The site posed a mixed chemical problem: a largely helical surface where leucines, which favor burial, lie among charged and polar side chains that need water or a hydrogen-bonding partner. It belongs to a pectinesterase inhibitor domain-containing protein from Maleae, and the binder was a nanobody. All structures were computed, and each gain or loss in binding reflects how a model judged that variant's interface, with nothing measured.

Target sequence: MDEDPDLFSACQGTLDVGLTSAQSIVNYLSSIPREADPRAVVALNDCVEAFGTAAGRIRSSLKQMLLLSSPSSPSFRLEINNVLTWITGAIDDGDTCTEGFKEVVEGPLKTDISNRAEDYKKVTENALALVRTVAEKQAP

Starting nanobody: QVQLQESGGGLVQPGGSLRLSCAASGTSSTFDNGGWYRQAPGKERELVASIFSGGNTLYAESVEGRFTISRDNVKNTLYLQMNSLKPEDTAMYYCRDNYYRSWGQGTQVTVSS

Modelled complex:
Amino acid sequence: MDEDPDLFSACQGTLDVGLTSAQSIVNYLSSIPREADPRAVVALNDCVEAFGTAAGRIRSSLKQMLLLSSPSSPSFRLEINNVLTWITGAIDDGDTCTEGFKEVVEGPLKTDISNRAEDYKKVTENALALVRTVAEKQAP
Amino acid sequence: QVQLQESGGGLVQPGGSLRLSCAASGTSSTFDNGGWYRQAPGKERELVASIFSGGNTLYAESVEGRFTISRDNVKNTLYLQMNSLKPEDTAMYYCRDNYYRSWGQGTQVTVSS
């Protein structure tokens, strides 16, 4: 069992930051009064749902990483592939939010959401890259 | 190298409470990423709760709202407060330092009338 604890710690830490980012976005978006432009209301509600789903995928990823089988186990490849799939889905969830805001008029709200989603995406893409490194270092 | 010892298990009635403790010794473990796991007979080991250096916690859905993970970095001790215990919580409970990927020996929790 030749594991790299710094790599696993980085995976878990980066996913933890991504989880915090997604949940912060859910909290922020949920706090915004729903009024005025009907296109903004739908986009806001869709984003709350998207980042809520993203947070769930990141939680599943963390739970799996914390209970990862030995690299020699037949289960390891399935487990790591699940994590890669879930993180990819969490990135896509964030993109779904920003795509839903395309038709919303430019302004401070749209700018703020785009900035938050960009920060989230950078962290979550870093987590994906780290987990891929785990998968590659443990490949047969 | 880290060595872990769980304590605080026992027999309790449904609705009761227990507090598990896990003491770490050896290296400089502080449970920056620590977890509690459980395994019932004939079942796979499952994650019960984890705590991260940033303070986020995760819980199995079956225990959320009833169990609380915490740590004391000065004593190098990880805790699990278990409230509103149910028969399905019966299992051997293990602590883990997730950085070193070390396991304790386990402490039995049995919930029955």
């Amino acid at each position: 069992m030749d594991e790299d604890p710094d790599l696993f710690s980085a995976c878990q830490g980066t996913l933890d930051v991504g989880l915090t980012s997604a949940q912060s976005i859910v909290n922020y978006l949920s706090s915004i009064p729903r009024e005025a432009d009907p296109r903004a209301v739908v986009a806001l509600n869709d984003c709350v749902e998207a980042f809520g789903t993203a947070a769930g995928r990141i939680r599943s990823s963390l739970k799996q990483m914390l209970l990862l089988s030995s690299p020699s186990s037949p289960s390891f490849r399935l487990e790591i592939n699940n994590v890669l799939t879930w993180i990819t889905g969490a990135i896509d969830d964030g993109d779904t939010c920003t795509e839903g805001f395309k038709e919303v008029v430019e302004g401070p709200l749209k700018t703020d959401i785009s900035n938050r989603a960009e920060d989230y995406k950078k962290v979550t893409e870093n987590a994906l890259a780290l987990v891929r490194t785990v998968a590659e270092k443990q490949a047969p | 190298q880290v060595q872990l010892q769980e304590s605080g298990g026992g027999l309790v009635q449904p609705g009761g409470s227990l507090r598990l403790s896990c003491a770490a010794s050896g290296t400089s473990s502080t449970f920056d990423n620590g977890g509690w796991y459980r395994q019932a007979p004939g079942k796979e080991r499952e994650l019960v709760a984890s705590i991260f250096s940033g303070g986020n916690t995760l819980y199995a859905e079956s225990v959320e709202g009833r169990f609380t993970i915490s740590r004391d970095n000065v004593k190098n001790t990880l805790y699990l407060q278990m409230n509103s215990l149910k028969p399905e919580d019966t299992a051997m409970y293990y602590c883990r330092d997730n950085y070193y990927r070390s396991w304790g020996q386990g402490t039995q929790v049995t919930v029955s009338s």

Residues are numbered sequentially along each chain, without an antibody numbering scheme. Every changed position belongs to the binder.

## Candidate 1: L58Y and R96M

L58Y with R96M was predicted to be very harmful. In CDR2, Leu58 had rested against the target's Arg59 and Leu62, while Arg96 in CDR3 had hydrogen-bonded to the backbone of target Leu66. Tyrosine adds bulk and methionine cannot donate that bond, but the model found no reliable pose to show which mattered.

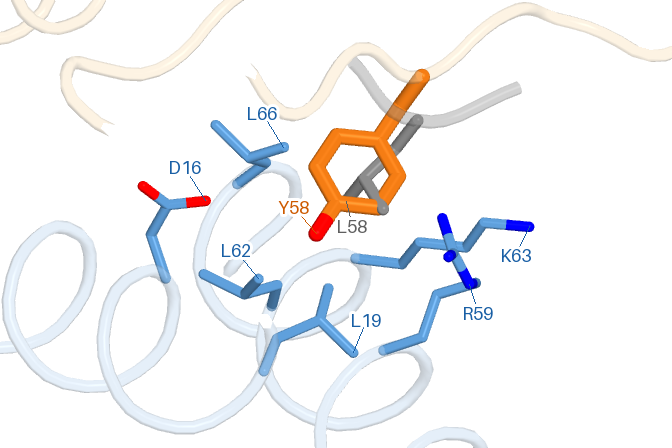
L58Y near target Arg59, Leu62, Lys63 and Leu66, with the old side chain gray, the new one orange and target residues blue. Only one of the repeated predictions is pictured each time, with dashes for its possible hydrogen bonds; the text follows the consensus of the predictions, so the two can differ.

## Candidate 2: F52W

F52W made the nanobody far less likely to bind, by the model. Phe52 in CDR2 had lain against the target's Asp16, Leu62 and Leu66. The variant could not be placed with confidence, perhaps because tryptophan's larger ring did not fit there.

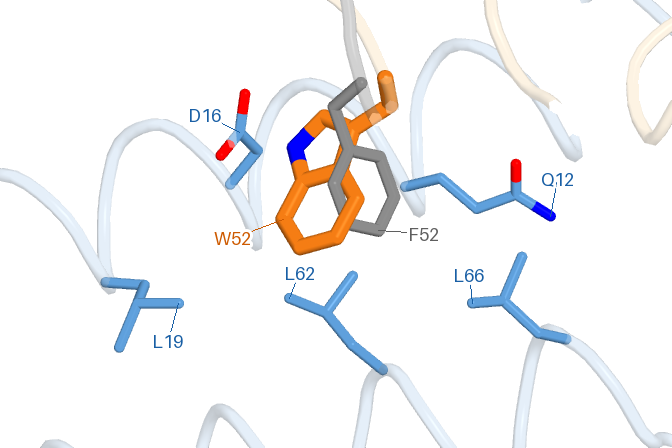
F52W laid onto the earlier pose, near target Asp16, Leu62 and Leu66.

## Candidate 3: S28G and T30S

S28G and T30S together gave a better predicted binder, which became the running best. Neither CDR1 position touched the target consistently, before or after. Elsewhere, binder Gly54 gained a backbone hydrogen bond to target Asp16, binder Asn56 reached Leu19, and framework Leu47 reached Leu67. The effect was presumably indirect, perhaps through loop shape.

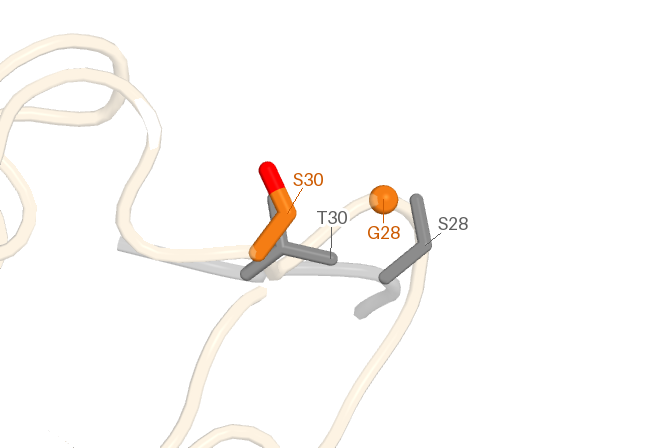
S28G and T30S, with no target residue close enough to draw.

## Candidate 4: S53R and N98S

With S53R and N98S, predicted binding fell sharply. Position 53 in CDR2 only grazed target Asp16, even as arginine. In CDR3, Asn98 had leaned on target Leu66, whereas the shorter serine merely brushed it and Gln12. Binder Thr57 gained a backbone bond to target Arg59, but Tyr59 lost its own to Lys63 and Arg101 left Phe8, suggesting a shifted fit.

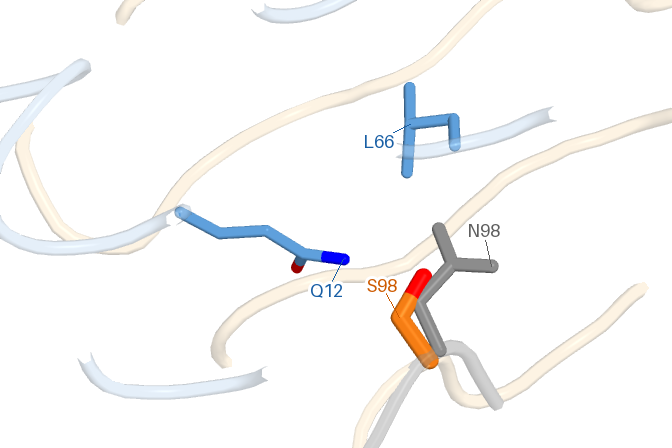
N98S beside target Gln12 and Leu66.

## Candidate 5: L58F and R96I

The pairing of L58F and R96I was predicted to be harmful. Phe58 kept leucine's contacts with target Arg59, Leu62 and Lys63 and added Leu66, but Ile96 lost arginine's bond to the Leu66 backbone. Framework Tyr37 also released target Leu66 and Leu67, and binder Asn56 lost its bond to the Asp16 backbone. The added contacts apparently could not repay these losses.

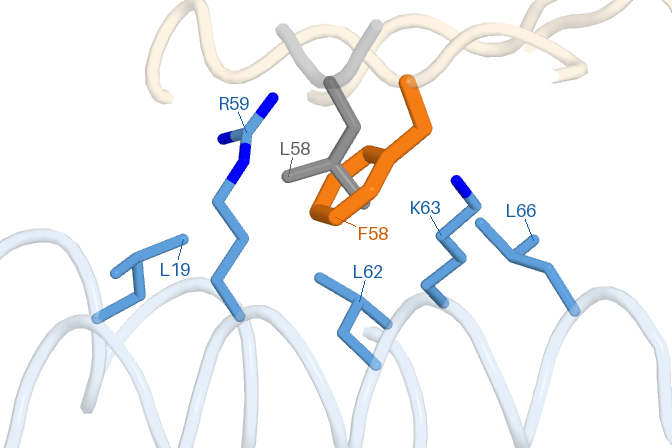
L58F among target Arg59, Leu62, Lys63 and Leu66.

## Candidate 6: S50R and Y99H

S50R plus Y99H produced a much poorer predicted binder. Ser50 in CDR2 had just skimmed target Leu66, while Tyr99 in CDR3 had covered Pro5, Asp6 and Ser9 and hydrogen-bonded to Asp6. No dependable pose emerged. Arginine may have crowded the leucine, or histidine may have been too short to reach Asp6.

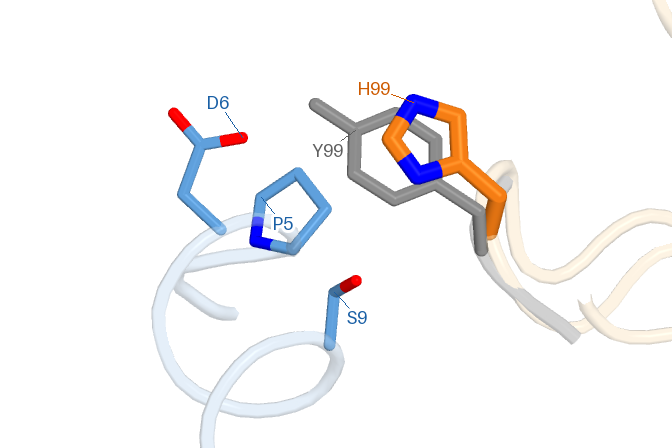
Y99H laid onto the earlier pose, near target Pro5, Asp6 and Ser9.

## Candidate 7: N56T

N56T left the nanobody less likely to bind, by the model. Threonine kept this CDR2 position's hydrogen bonds to target Asp16 and Thr20, but lost the bond to the Asp16 backbone and the contact with Leu19. Binder Gly54 also lost its bond to Asp16. Asparagine's longer amide probably served this polar network more fully than a hydroxyl could.

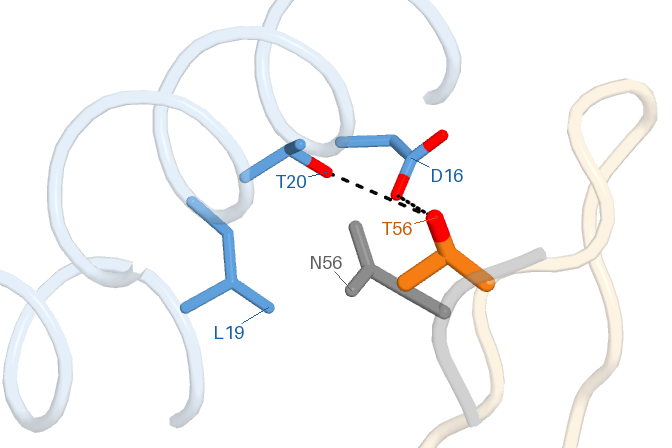
N56T beside target Asp16, Leu19 and Thr20.

## Candidate 8: F52H and N98Q

Combining F52H with N98Q was predicted to do great harm. Both original residues had touched target Leu66, and Phe52 had also met Asp16 and Leu62. Histidine may be too polar for those leucines, and glutamine lengthens the side chain at 98, but the pose was too uncertain to separate these explanations.

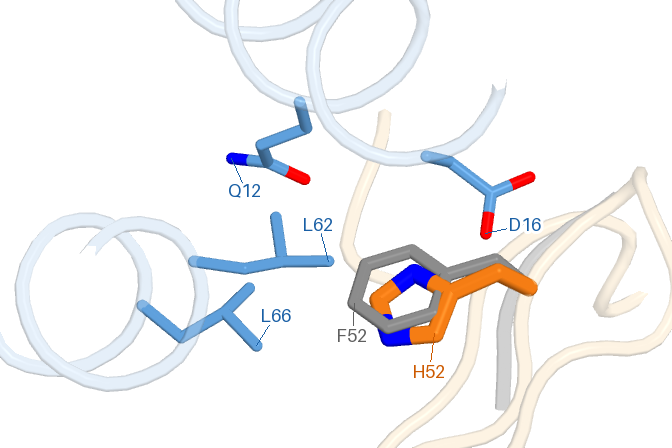
F52H near target Gln12, Asp16, Leu62 and Leu66.

## Candidate 9: N33G and L58P

N33G and L58P yielded a far poorer predicted binder. Glycine removed the CDR1 amide that had hydrogen-bonded to target Gln12. Proline replaced the leucine lying against target Arg59, Leu62 and Lys63, and may have distorted the binder's backbone. The model settled on no convincing arrangement.

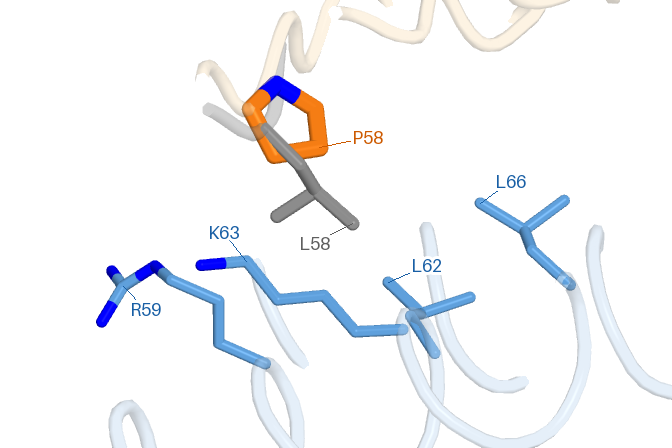
L58P near target Arg59, Leu62, Lys63 and Leu66.

## Candidate 10: G54D and L58K

After G54D and L58K, binding was much less likely, by the model. Gly54 in CDR2 had bonded through its backbone to target Asp16, and Leu58 had touched target Arg59 and Lys63. Each change thus put a charge near like charges. Repulsion was plausible, though there was no trustworthy pose to confirm it.

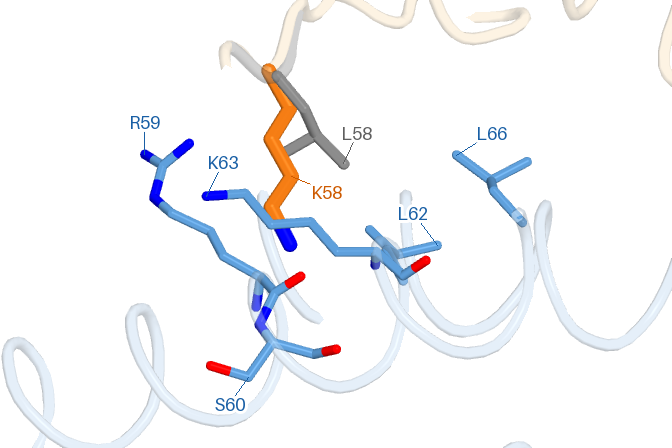
L58K laid onto the earlier pose, near target Arg59, Leu62 and Lys63.

## Candidate 11: R101V

R101V was predicted to be severely harmful. Arg101 in CDR3 had hydrogen-bonded to the backbone of target Met1 and lain against Met1 and Phe8. The variant had no credible pose. Valine lacks arginine's reach and hydrogen-bond donors, and it also removes a positive charge near the target's acidic N-terminus, any of which could have mattered.

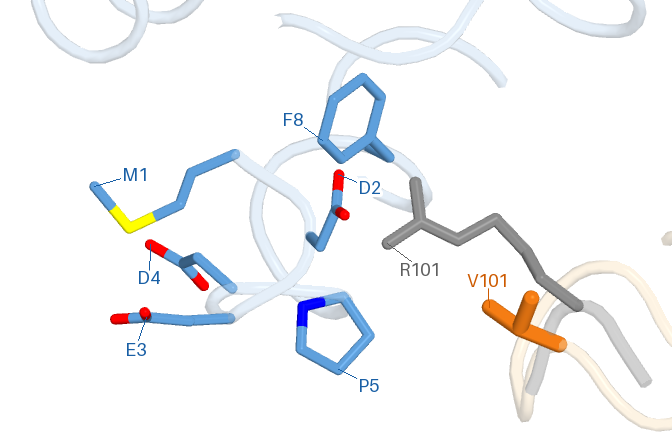
R101V near target Met1, Asp2, Glu3, Asp4 and Phe8.

## Candidate 12: G54S

G54S was predicted to be very helpful and was carried into the running best. Serine kept glycine's backbone hydrogen bond to target Asp16 and added a bond from its side chain. A small, neutral hydroxyl suits a carboxylate, which probably explains the gain, despite binder Leu47 losing touch with target Leu67.

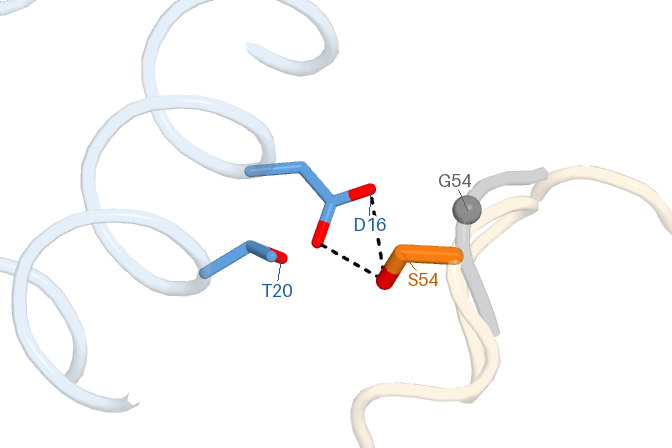
G54S beside target Asp16 and Thr20.

## Candidate 13: F52L and T57R

F52L with T57R made the nanobody more likely to bind, by the model, and both joined the running best. Leu52 kept target Asp16 and Leu62 but gave up Leu66, and binder Arg101 left Phe8. Position 57 in CDR2 had no lasting target contact as either residue. The contacts did not explain the gain, although position 52 evidently needed no aromatic ring.

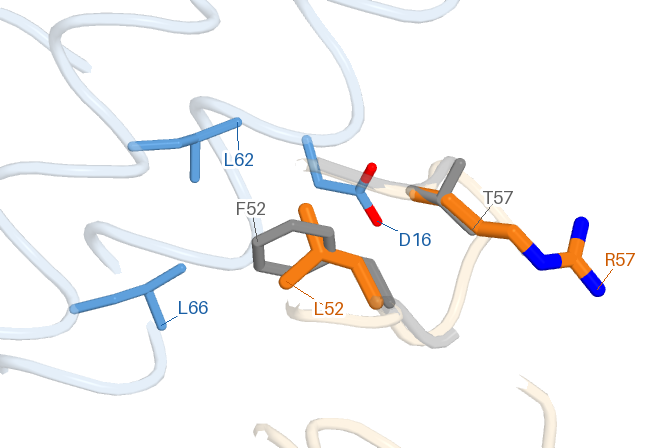
F52L and T57R, with target Asp16, Leu62 and Leu66.

## Candidate 14: N98I and Y99L

Introducing N98I and Y99L gave a much poorer predicted binder. Asn98 had touched target Leu66, while Tyr99 had bonded to Asp6 and rested on Ser9. The model could not position the variant reliably. Isoleucine might suit a neighboring leucine, but neither new side chain can hydrogen-bond, so Asp6 may have lost its partner.

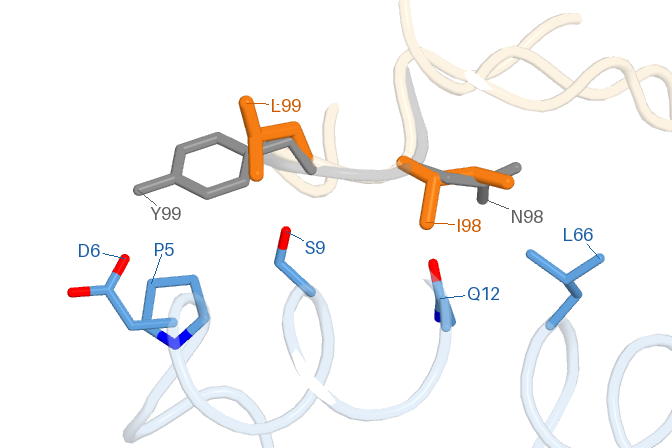
N98I and Y99L laid onto the earlier pose, near target Pro5, Asp6, Ser9, Gln12 and Leu66.

## Candidate 15: S53I and N56L

The model predicted S53I with N56L to be highly harmful. Ile53, like serine, made only glancing contact with target Asp16. Leu56 lay against Asp16 and Leu19 but lost all of asparagine's hydrogen bonds to Asp16 and Thr20. Together with N56T, this suggested that position 56 needed its amide, though S53I may have contributed.

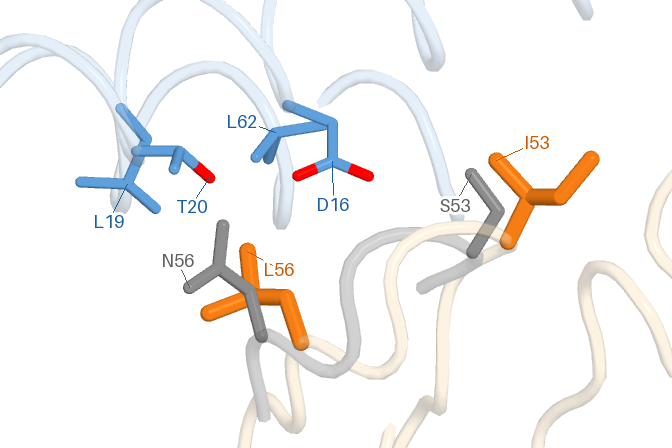
S53I and N56L near target Asp16, Leu19, Thr20 and Leu62.

## Candidate 16: S54Y and Y59N

S54Y and Y59N left the nanobody far less likely to bind, by the model. Tyr54 kept the backbone bond to target Asp16 and lay against Asp16 and Val17, but serine's side-chain bond was gone. In CDR2, Asn59 preserved tyrosine's backbone bond to target Lys63. New contacts elsewhere, with target Pro5, Phe8 and Asp16, did not compensate.

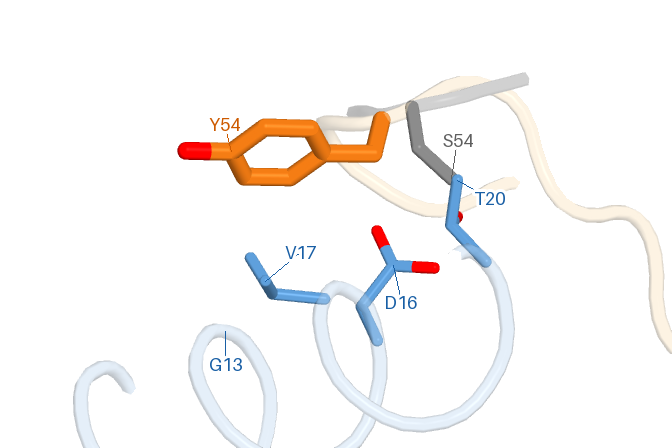
S54Y near target Gly13, Asp16, Val17 and Thr20.

## Candidate 17: S54Y

S54Y alone was predicted to be harmful. The ring spread over target Gly13, Asp16 and Val17 and the backbone bond survived, but this apparently could not replace serine's side-chain bond to Asp16. The drop was smaller than in the previous candidate, implying that Y59N had carried its own cost, which its contacts did not explain.

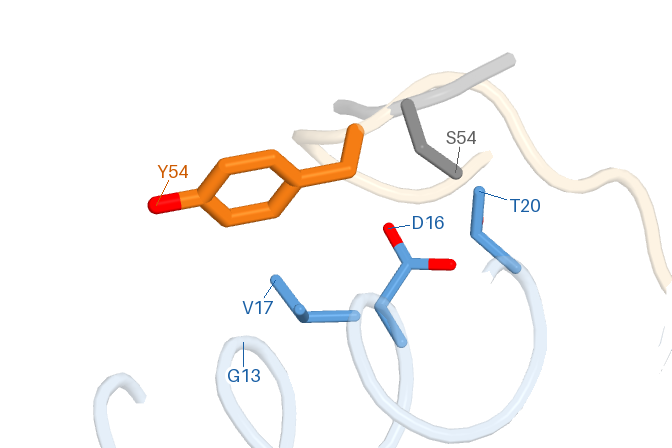
S54Y beside target Gly13, Asp16, Val17 and Thr20.

## Candidate 18: L58A and Y99G

L58A with Y99G made a far poorer predicted binder. The changes stripped away side chains that had met target Arg59, Leu62 and Lys63 at one end of the site and Asp6 and Ser9 at the other. The pose became uncertain, plausibly because both supports went at once.

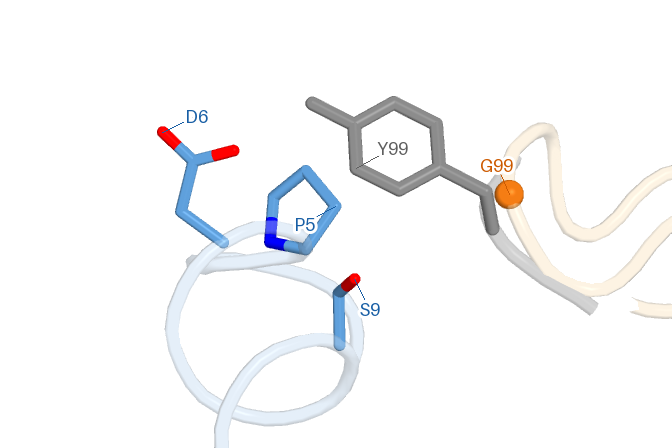
Y99G laid onto the earlier pose, near target Pro5, Asp6 and Ser9.

## The overall best

Candidate 13 was the best design, carrying S28G, T30S, F52L, G54S and T57R. It was a far better predicted binder than the start, with a confidently modelled interface.

Final nanobody: QVQLQESGGGLVQPGGSLRLSCAASGTGSSFDNGGWYRQAPGKERELVASILSSGNRLYAESVEGRFTISRDNVKNTLYLQMNSLKPEDTAMYYCRDNYYRSWGQGTQVTVSS

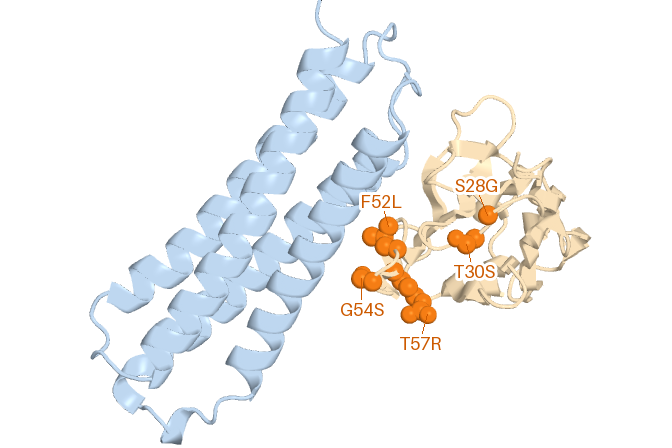
The final complex, with the target pale blue, the binder pale orange and side chains that differ from the start as orange spheres.

## What this target wants

The predictions favored compact, neutral hydrogen-bonding side chains around the target's Asp16 and Thr20: serine at binder position 54 and asparagine at 56. Beside them, they favored moderately sized hydrophobic residues against target Leu62, with leucine at binder 52 and 58, though position 58 was never changed alone.

Other binder residues completed the modelled interface. Tyr37, Leu47 and Asn98 met the target's Leu66 region, Tyr59 bonded to Lys63, Asn33 to Gln12, and Tyr99 to Asp6. Keeping Tyr99 and Arg96 was favored, though only by paired changes, and Arg101 fared much better than valine, even though neither arginine was among the final contacts.

The predictions argued against tryptophan at 52, trading hydrogen bonds for nonpolar contact at 54 or 56 and, less certainly, placing like charges near target Asp16, Arg59 or Lys63.